Student: What surface of the target does this binder cover?

Tutor: A mostly helical patch on a CMD domain protein from Microterricola, with hydrophobic side chains flanked by arginines. The binder, an 85-residue minibinder, lays two helices across it.

Student: Here are the sequences.

Target: MTDVIDAISGLDTAQSAALRGHRPDVVSSAQASYDALLPQSLDADPVPGFELPTRLLVAARSARLEHAPAALAHYAERLSAHAGHPALLAVVESGPDRGAGLLASRRERAILRHVELLVARPAATTASDLDALTAAGLTAAEIVVLSQIVSFVSFQVRIAHGLTVLKGTL

Starting binder: MSDFAENLKWMLEELKELLKLLKEEIDKDDDNDELKDAYKQIKKYYNNLLKMFGKKGFEYPKADEVKFKYKEGGDDVEFIIPIDD

Backbone model:
């Protein structure tokens, strides 16, 4: 219903039309990427193996690491609709190596360590980094999805930042 | 999940459009540091994406696609990133 980039940017319909309306193909493609990676439900199984609460954890942690409070709030709110969310939200804040993160599963900690690497050095993933994920039980398809979510959130927060600044000129 | 190249294409297109809009507003109001800071930050990100996946600063001699492989359930899985420049 609501375009997620409009929501994170704080754009109403008129502002969205003014700033994004000249390229509706680009707008719809970004929303389609969101819907594919972070669907409202995985019952239709559009992507193998990666559970929606874990996807939302990855997205929220990415937004936290990018210092993007509107994106973080969006993903944290979505995460709060799932069982176990208080522990997961605490892990979003702590990361995998302190506080609540020390109680996260081995798989979750490996995932979150990789999110930190991707956010800090997106082009520098090594074979050793990938081996750590497979040792924690991730499949190759899951590693691709993980990387795609982090990349999408990175893009999303930069678009939202630019749109927020442009909104001030309207 | 074999739409990575399409996702990259649309990400680059939206970043490029945003940079155009930011530049137009900077040209109208060159004392606005918030516009300039956003432009610099987003342009750096856009250029890093191009460097990582595109051809600016790269020579892709005649390749109009990039391939990589991974294993899924013991099978080799391959997907292809078309480069549309």
């Amino acid at each position: 219903m609501t375009d997620v980039i409009d929501a994170i940017s704080g754009l109403d319909t008129a502002q969205s039309a003014a700033l994004r309306g000249h390229r509706p193909d680009v707008v719809s493609s970004a929303q389609a990427s969101y819907d594919a990676l972070l669907p409202q439900s995985l019952d239709a199984d559009p992507v193998p193996g990666f559970e929606l609460p874990t996807r939302l954890l990855v997205a929220a942690r990415s937004a936290r690491l990018e210092h993007a409070p509107a994106a973080l709030a969006h993903y944290a709110e979505r995460l709060s609709a799932h069982a176990g969310h208080p522990a997961l939200l605490a892990v979003v804040e702590s990361g995998p190596d302190r506080g609540a993160g020390l109680l996260a599963s081995r798989r979750e900690r490996a995932i979150l360590r990789h999110v930190e690497l991707l956010v800090a050095r997106p082009a520098a993933t090594t074979a050793s980094d990938l081996d750590a994920l497979t040792a924690a039980g991730l499949t190759a398809a899951e590693i691709v999805v993980l990387s795609q979510i982090v990349s999408f959130v990175s893009f999303q927060v930069r678009i939202a930042h630019g749109l927020t600044v442009l909104k001030g000129t309207l | 999940m074999s739409d990575f190249a399409e996702n990259l294409k649309w990400m680059l297109e939206e970043l490029k459009e945003l940079l155009k809009l930011l530049k137009e507003e900077i040209d109208k109001d060159d004392d606005n540091d918030e516009l300039k800071d956003a432009y610099k930050q987003i342009k750096k990100y856009y250029n890093n994406l191009l460097k990582m996946f595109g051809k600016k600063g790269f020579e892709y001699p005649k390749a109009d696609e990039v391939k990589f492989k991974y294993k899924e359930g013991g099978d080799d899985v391959e997907f292809i990133i078309p480069i549309d420049d």

Tutor: The structures are computed, and every binding change reflects how a model rates a mutant's predicted interface, not a measurement. Swaps are always in the binder, and each mutant is built on and compared with the running best.

Student: What happens with E to R at position 17, L to E at 22 and Y to L at 45?

Tutor: They are predicted to be strongly deleterious. The model finds no reliable placement, so new contacts are unknown. Previously, E17 pairs with target R23, L22 touches target L166, and Y45 lies against target S154, F155 and R158. Charge repulsion or lost hydrophobic contact could be responsible.

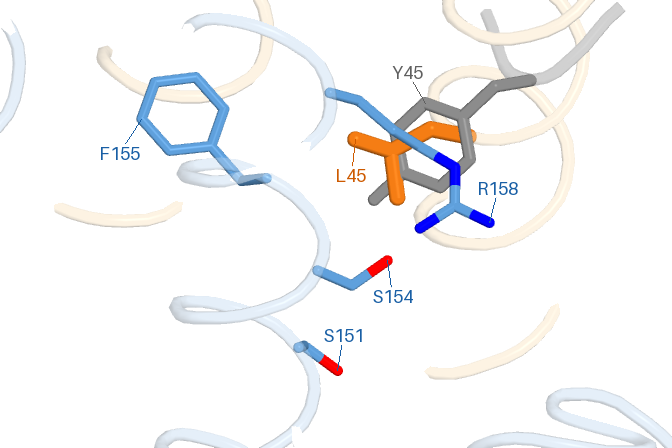
Y to L at position 45 near target S154, F155 and R158, with the old side chain gray, the new orange and the target blue. Each close-up shows one of several predicted models, with close polar atoms joined by dashes; the description keeps to bonds found in a majority of the models.

Student: And L to Y at position 15, with E to M at 34?

Tutor: Predicted binding weakens sharply. Y15 adds target R158 to leucine's partners, F155 and I159, while M34 stays on target V165. The binder shifts and its Y45 trades a hydrogen bond to target F155's backbone for one to R158, perhaps because the new ring crowds this spot.

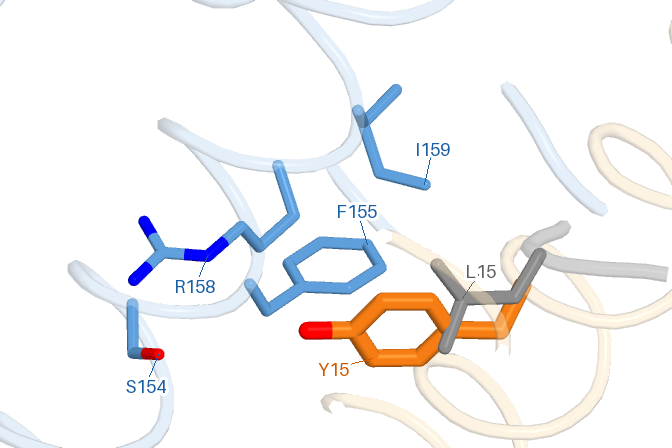
L to Y at position 15, near target F155, R158 and I159.

Student: What about E to K at position 14, L to M at 22 and E to L at 72?

Tutor: These are predicted to be very deleterious, and the binder's position becomes uncertain. E14 normally forms a salt bridge with target R20, which lysine cannot do, though the other swaps may contribute.

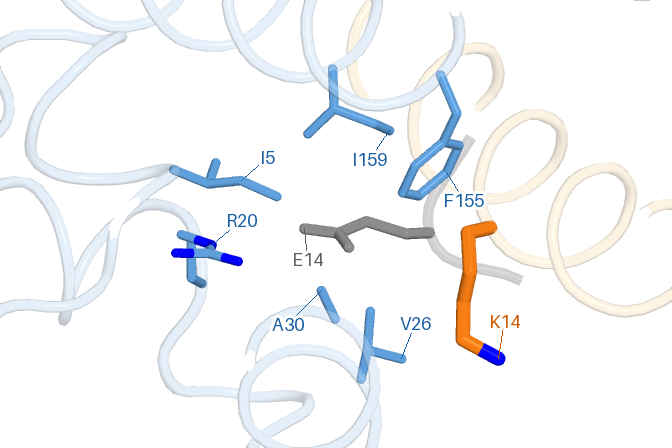
E to K at position 14, near target R20, V26 and F155.

Student: Take E to Q at position 17 and L to A at 22.

Tutor: The pair is predicted to weaken binding. Q17 still touches target R23 but loses the salt bridge, along with the hydrogen bond to target H22. The short A22 only grazes target L166. Either loss could matter.

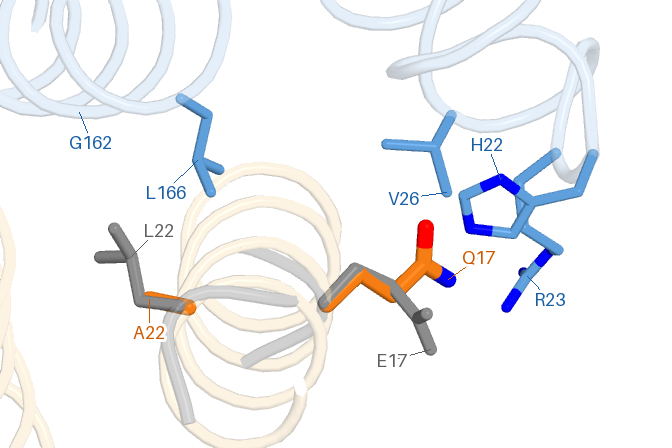
E to Q at position 17 and L to A at 22, near target H22, R23 and L166.

Student: How about F to N at position 4 and Q to T at 41?

Tutor: The predicted effect is neutral. N4 hydrogen-bonds to target Q148, which phenylalanine only brushes, and position 41 stays marginal to target H161. Binder E17 loses its salt bridge, possibly offsetting the gain.

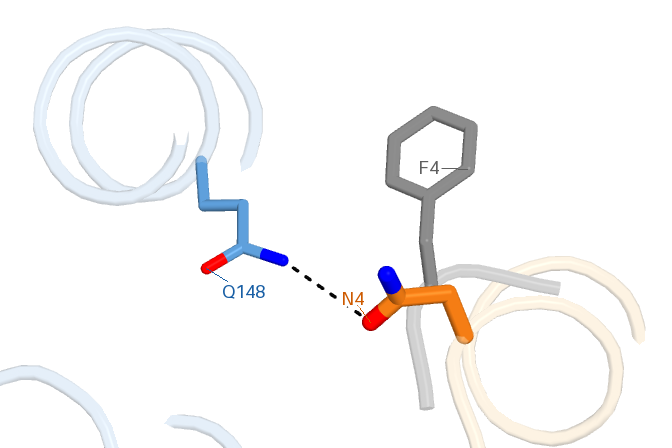
F to N at position 4, beside target Q148.

Student: And F to V at position 4, with L to V at 18?

Tutor: This mutant is predicted to strengthen binding and becomes the running best. V4 settles against target Q148, and V18 keeps leucine's contacts with target I159, G162 and L163. Smaller side chains may seat the first helix better, but neither swap is tested alone.

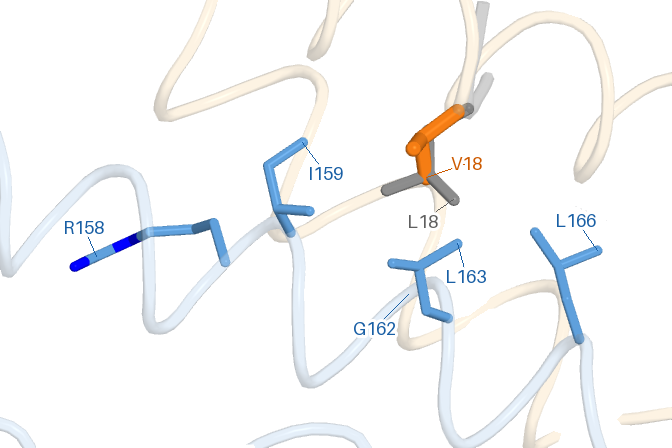
L to V at position 18, near target I159, G162 and L163.

Student: What of W to D at position 10, A to P at 38 and Y to L at 45?

Tutor: Binding is predicted to be much weaker. D10 hydrogen-bonds to target S33 but gives up tryptophan's contacts with D25 and V26. L45 loses target S154 and the backbone hydrogen bond. P38 touches more of the target, yet proline may distort the second helix.

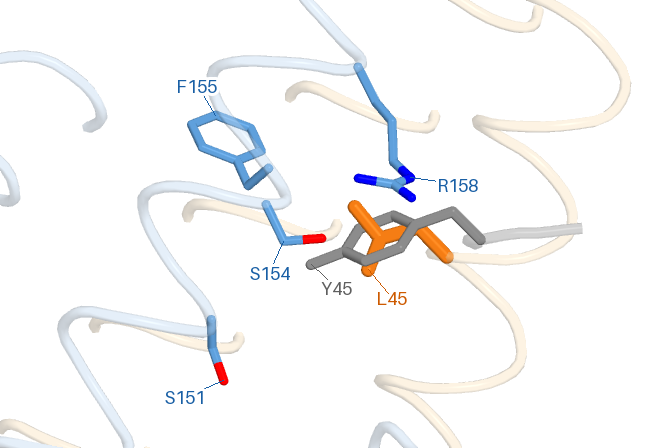
Y to L at position 45, near target S154, F155 and R158.

Student: Consider L to K at position 21, I to V at 42 and Y to I at 45.

Tutor: The combination is predicted to be highly deleterious. K21 retains target L19 and L166, but V42 hardly reaches target R158, and I45 loses both contact and hydrogen bond with target F155. Tyrosine's ring and hydroxyl seem valuable, although its replacements always come with other swaps.

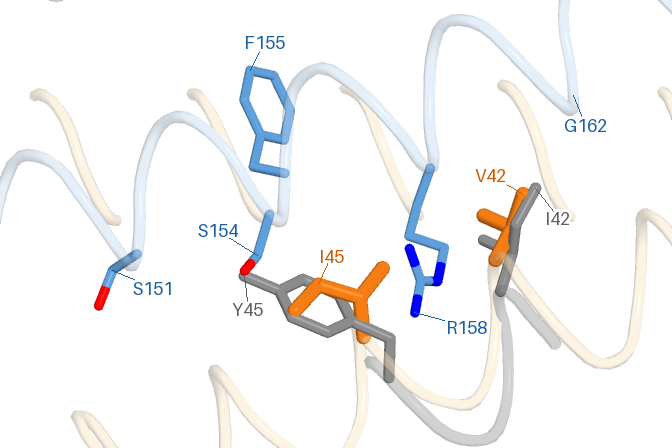
Y to I at position 45 and I to V at 42, near target F155 and R158.

Student: What about E to S at position 25 and E to R at 34?

Tutor: They are predicted to be neutral. S25 largely lets go of target T169, while R34 touches target V165 as glutamate does. Neither acid has a salt bridge to lose, which may explain the tolerance.

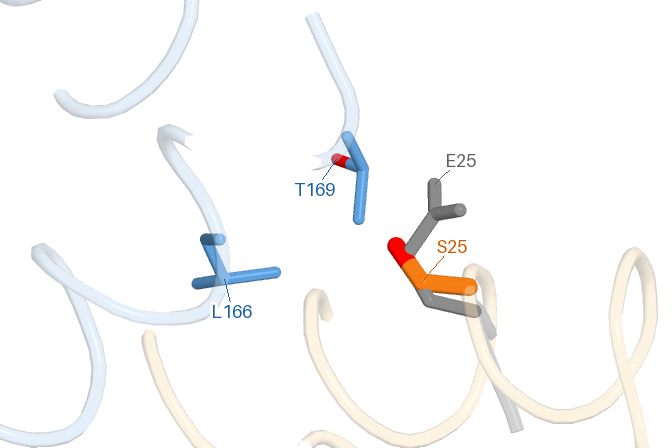
E to S at position 25, near target L166 and T169.

Student: And N to I at position 7, W to P at 10 and F to V at 58?

Tutor: Predicted binding hardly changes. I7 trades a hydrogen bond to target S33 for nonpolar contact with S33 and L37. P10 keeps only target S29, and position 58 stays off the interface. Gains and losses may cancel.

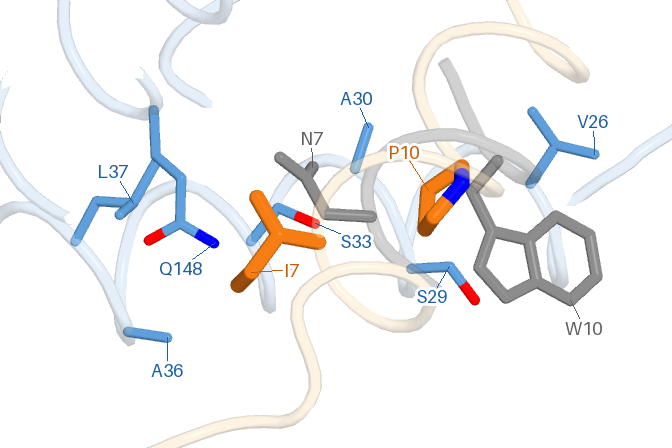
W to P at position 10 and N to I at 7, near target S29, S33 and L37.

Student: How do W to K at position 10, M to F at 11 and L to F at 35 fare?

Tutor: They are predicted to be deleterious. K10 forms a salt bridge with target D25 but sits near the like-charged R23. F11 exchanges target S151 for S33, and F35 keeps leucine's partners. Repulsion or added bulk may explain why the binder shifts and loses contacts elsewhere.

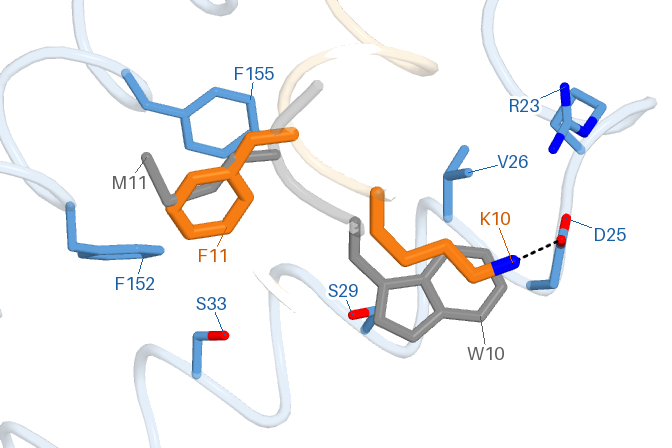
W to K at position 10 and M to F at 11, near target R23, D25 and F155.

Student: Take Q to D at position 41 and Y to V at 60.

Tutor: The prediction is neutral. D41 gains a salt bridge with target R158 and a hydrogen bond to H161, while position 60 has no lasting contact. Binder E17 loses its bond to target H22, so new polar contacts need not bring a net gain.

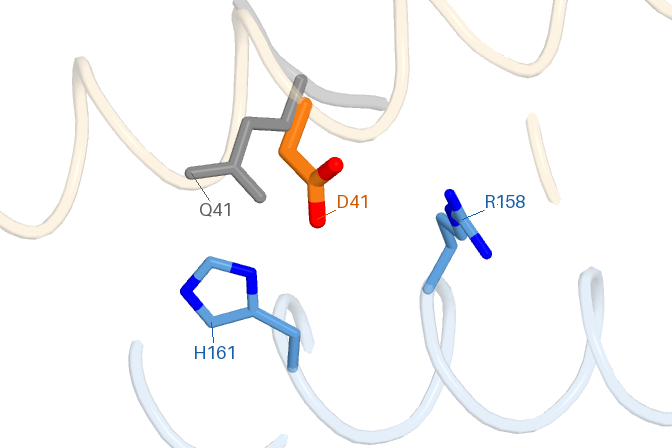
Q to D at position 41, beside target R158 and H161.

Student: What about S to L at position 2, N to I at 7 and M to Y at 52?

Tutor: These are predicted to be beneficial, and the mutant becomes the running best. L2 reaches target A32 and S33, where serine has no stable contact, and I7 again meets target S33 and L37. Y52 keeps target P122 and adds A123, hydrogen-bonding to its backbone. The wider footprint probably helps, though no single swap can be credited.

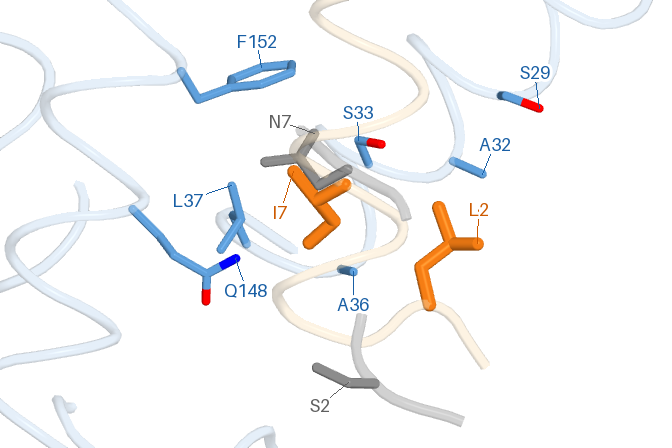
N to I at position 7 and S to L at 2, near target A32, S33 and L37.

Student: And N to D at position 48, K to L at 55 and P to E at 82?

Tutor: Binding is predicted to stay about the same. None of these positions holds a contact with the target, before or after.

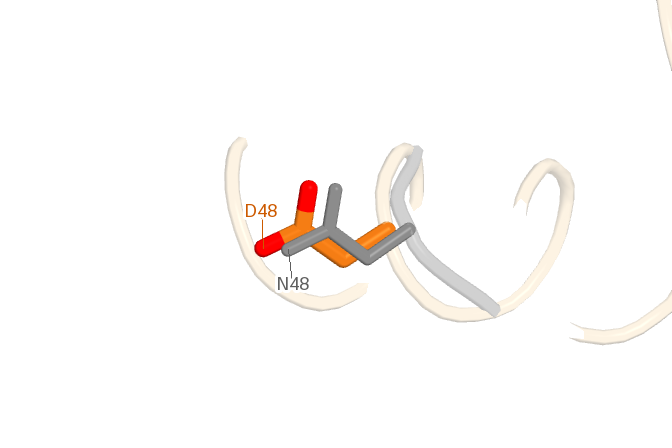
N to D at position 48, with no target residue near enough to draw.

Student: Consider E to W at position 14, L to M at 21 and I to H at 42.

Tutor: They are predicted to weaken binding greatly, leaving no dependable model of the complex. Tryptophan cannot replace E14's salt bridge with target R20. L21's contact with target L166 and I42's with target R158 may also suffer.

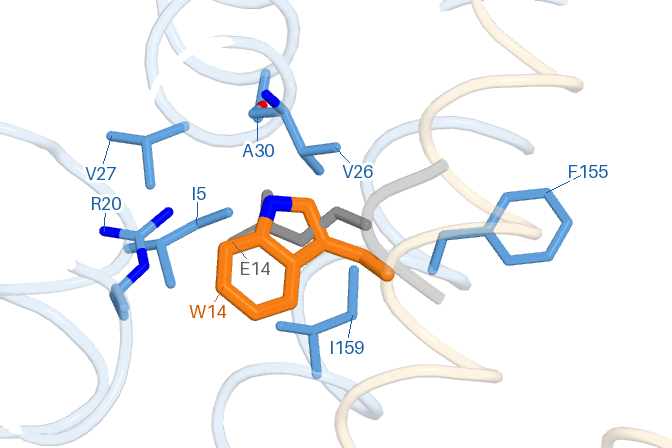
E to W at position 14, near target R20, V26 and F155.

Student: How about N to F at position 47 and P to E at 82?

Tutor: This pair is predicted to be neutral. Both positions stay off the interface, and binder K55 takes over Y52's side-chain contact with target A123.

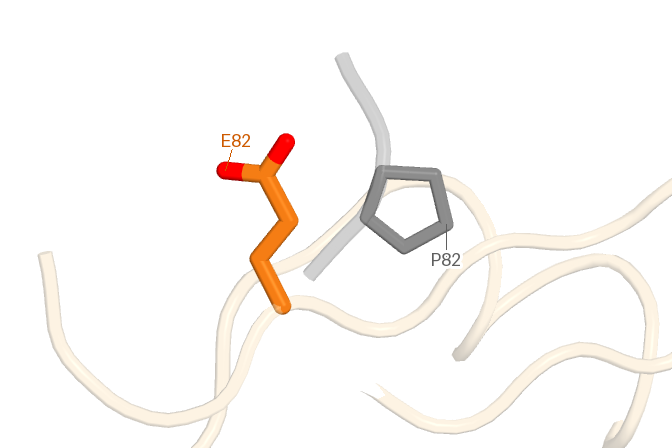
P to E at position 82, with the old binder overlaid on the new pose and no target residue near enough to draw.

Student: What of V to I at position 4, E to I at 25 and V to L at 66?

Tutor: The predicted effect is strongly deleterious. I4 keeps target V144 and Q148, I25 keeps target T169, and position 66 remains apart. Some first-helix contacts rearrange, but they do not explain so large a drop.

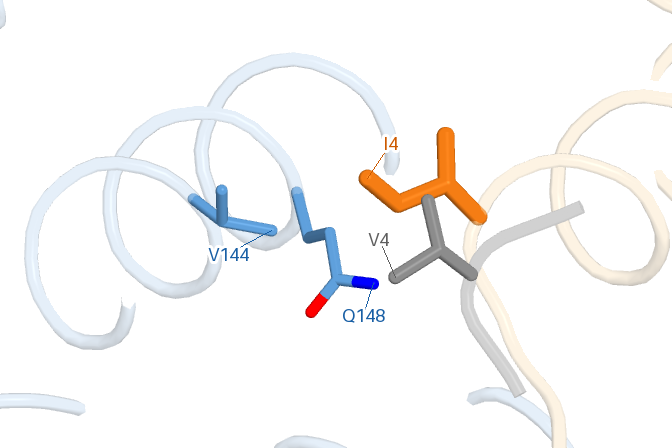
V to I at position 4, beside target V144 and Q148.

Student: And E to F at position 14, with E to L at 17?

Tutor: Predicted binding falls steeply. F14 adds target I5 and A30, and L17 still touches target H22 and R23, but both salt bridges and the H22 hydrogen bond vanish. Extra hydrophobic contact apparently cannot replace charge pairing here.

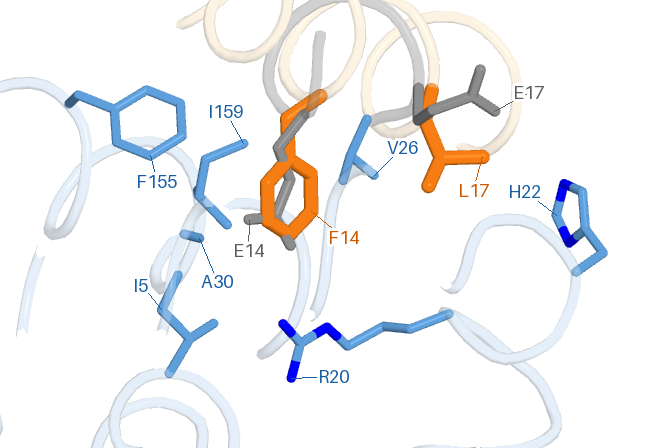
E to F at position 14 and E to L at 17, near target R20, H22 and R23.

Student: Which design is best overall?

Tutor: The one carrying L2, V4, I7, V18 and Y52. Its modelled interface is confident, and it is predicted to bind far more strongly than the start.

Final binder: MLDVAEILKWMLEELKEVLKLLKEEIDKDDDNDELKDAYKQIKKYYNNLLKYFGKKGFEYPKADEVKFKYKEGGDDVEFIIPIDD

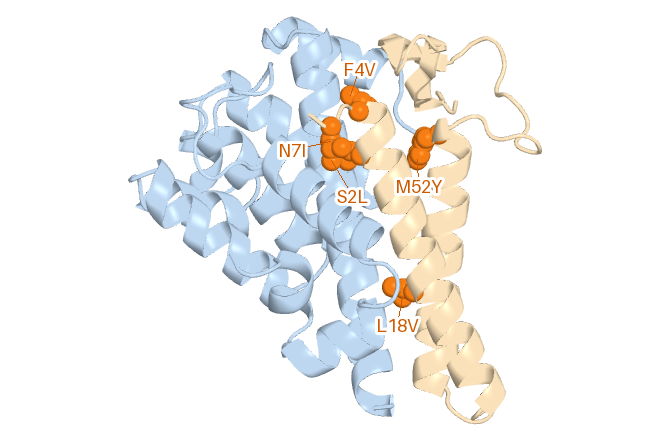
The final complex, with the target pale blue, the binder pale orange and side chains that differ from the start as orange spheres.

Student: So what does this target want from a binder?

Tutor: The predictions favor glutamates at binder positions 14 and 17, facing target R20 and R23. They favor moderately sized hydrophobic residues at 11, 15, 18, 21 and 22, along the target's stretch from F152 to L166, with isoleucine at 42 and tyrosine at 45 beside target R158. At the edges, they favor nonpolar residues at 2, 4 and 7 and tyrosine at 52.

Because the swaps come in groups, each preference is an inference. The predictions argue against removing those two acids, replacing Y45 with an aliphatic residue, or putting bulky rings at 11 and 15. Binder positions away from the interface, such as 47, 48 and 82, appear tolerant but offer no predicted gain.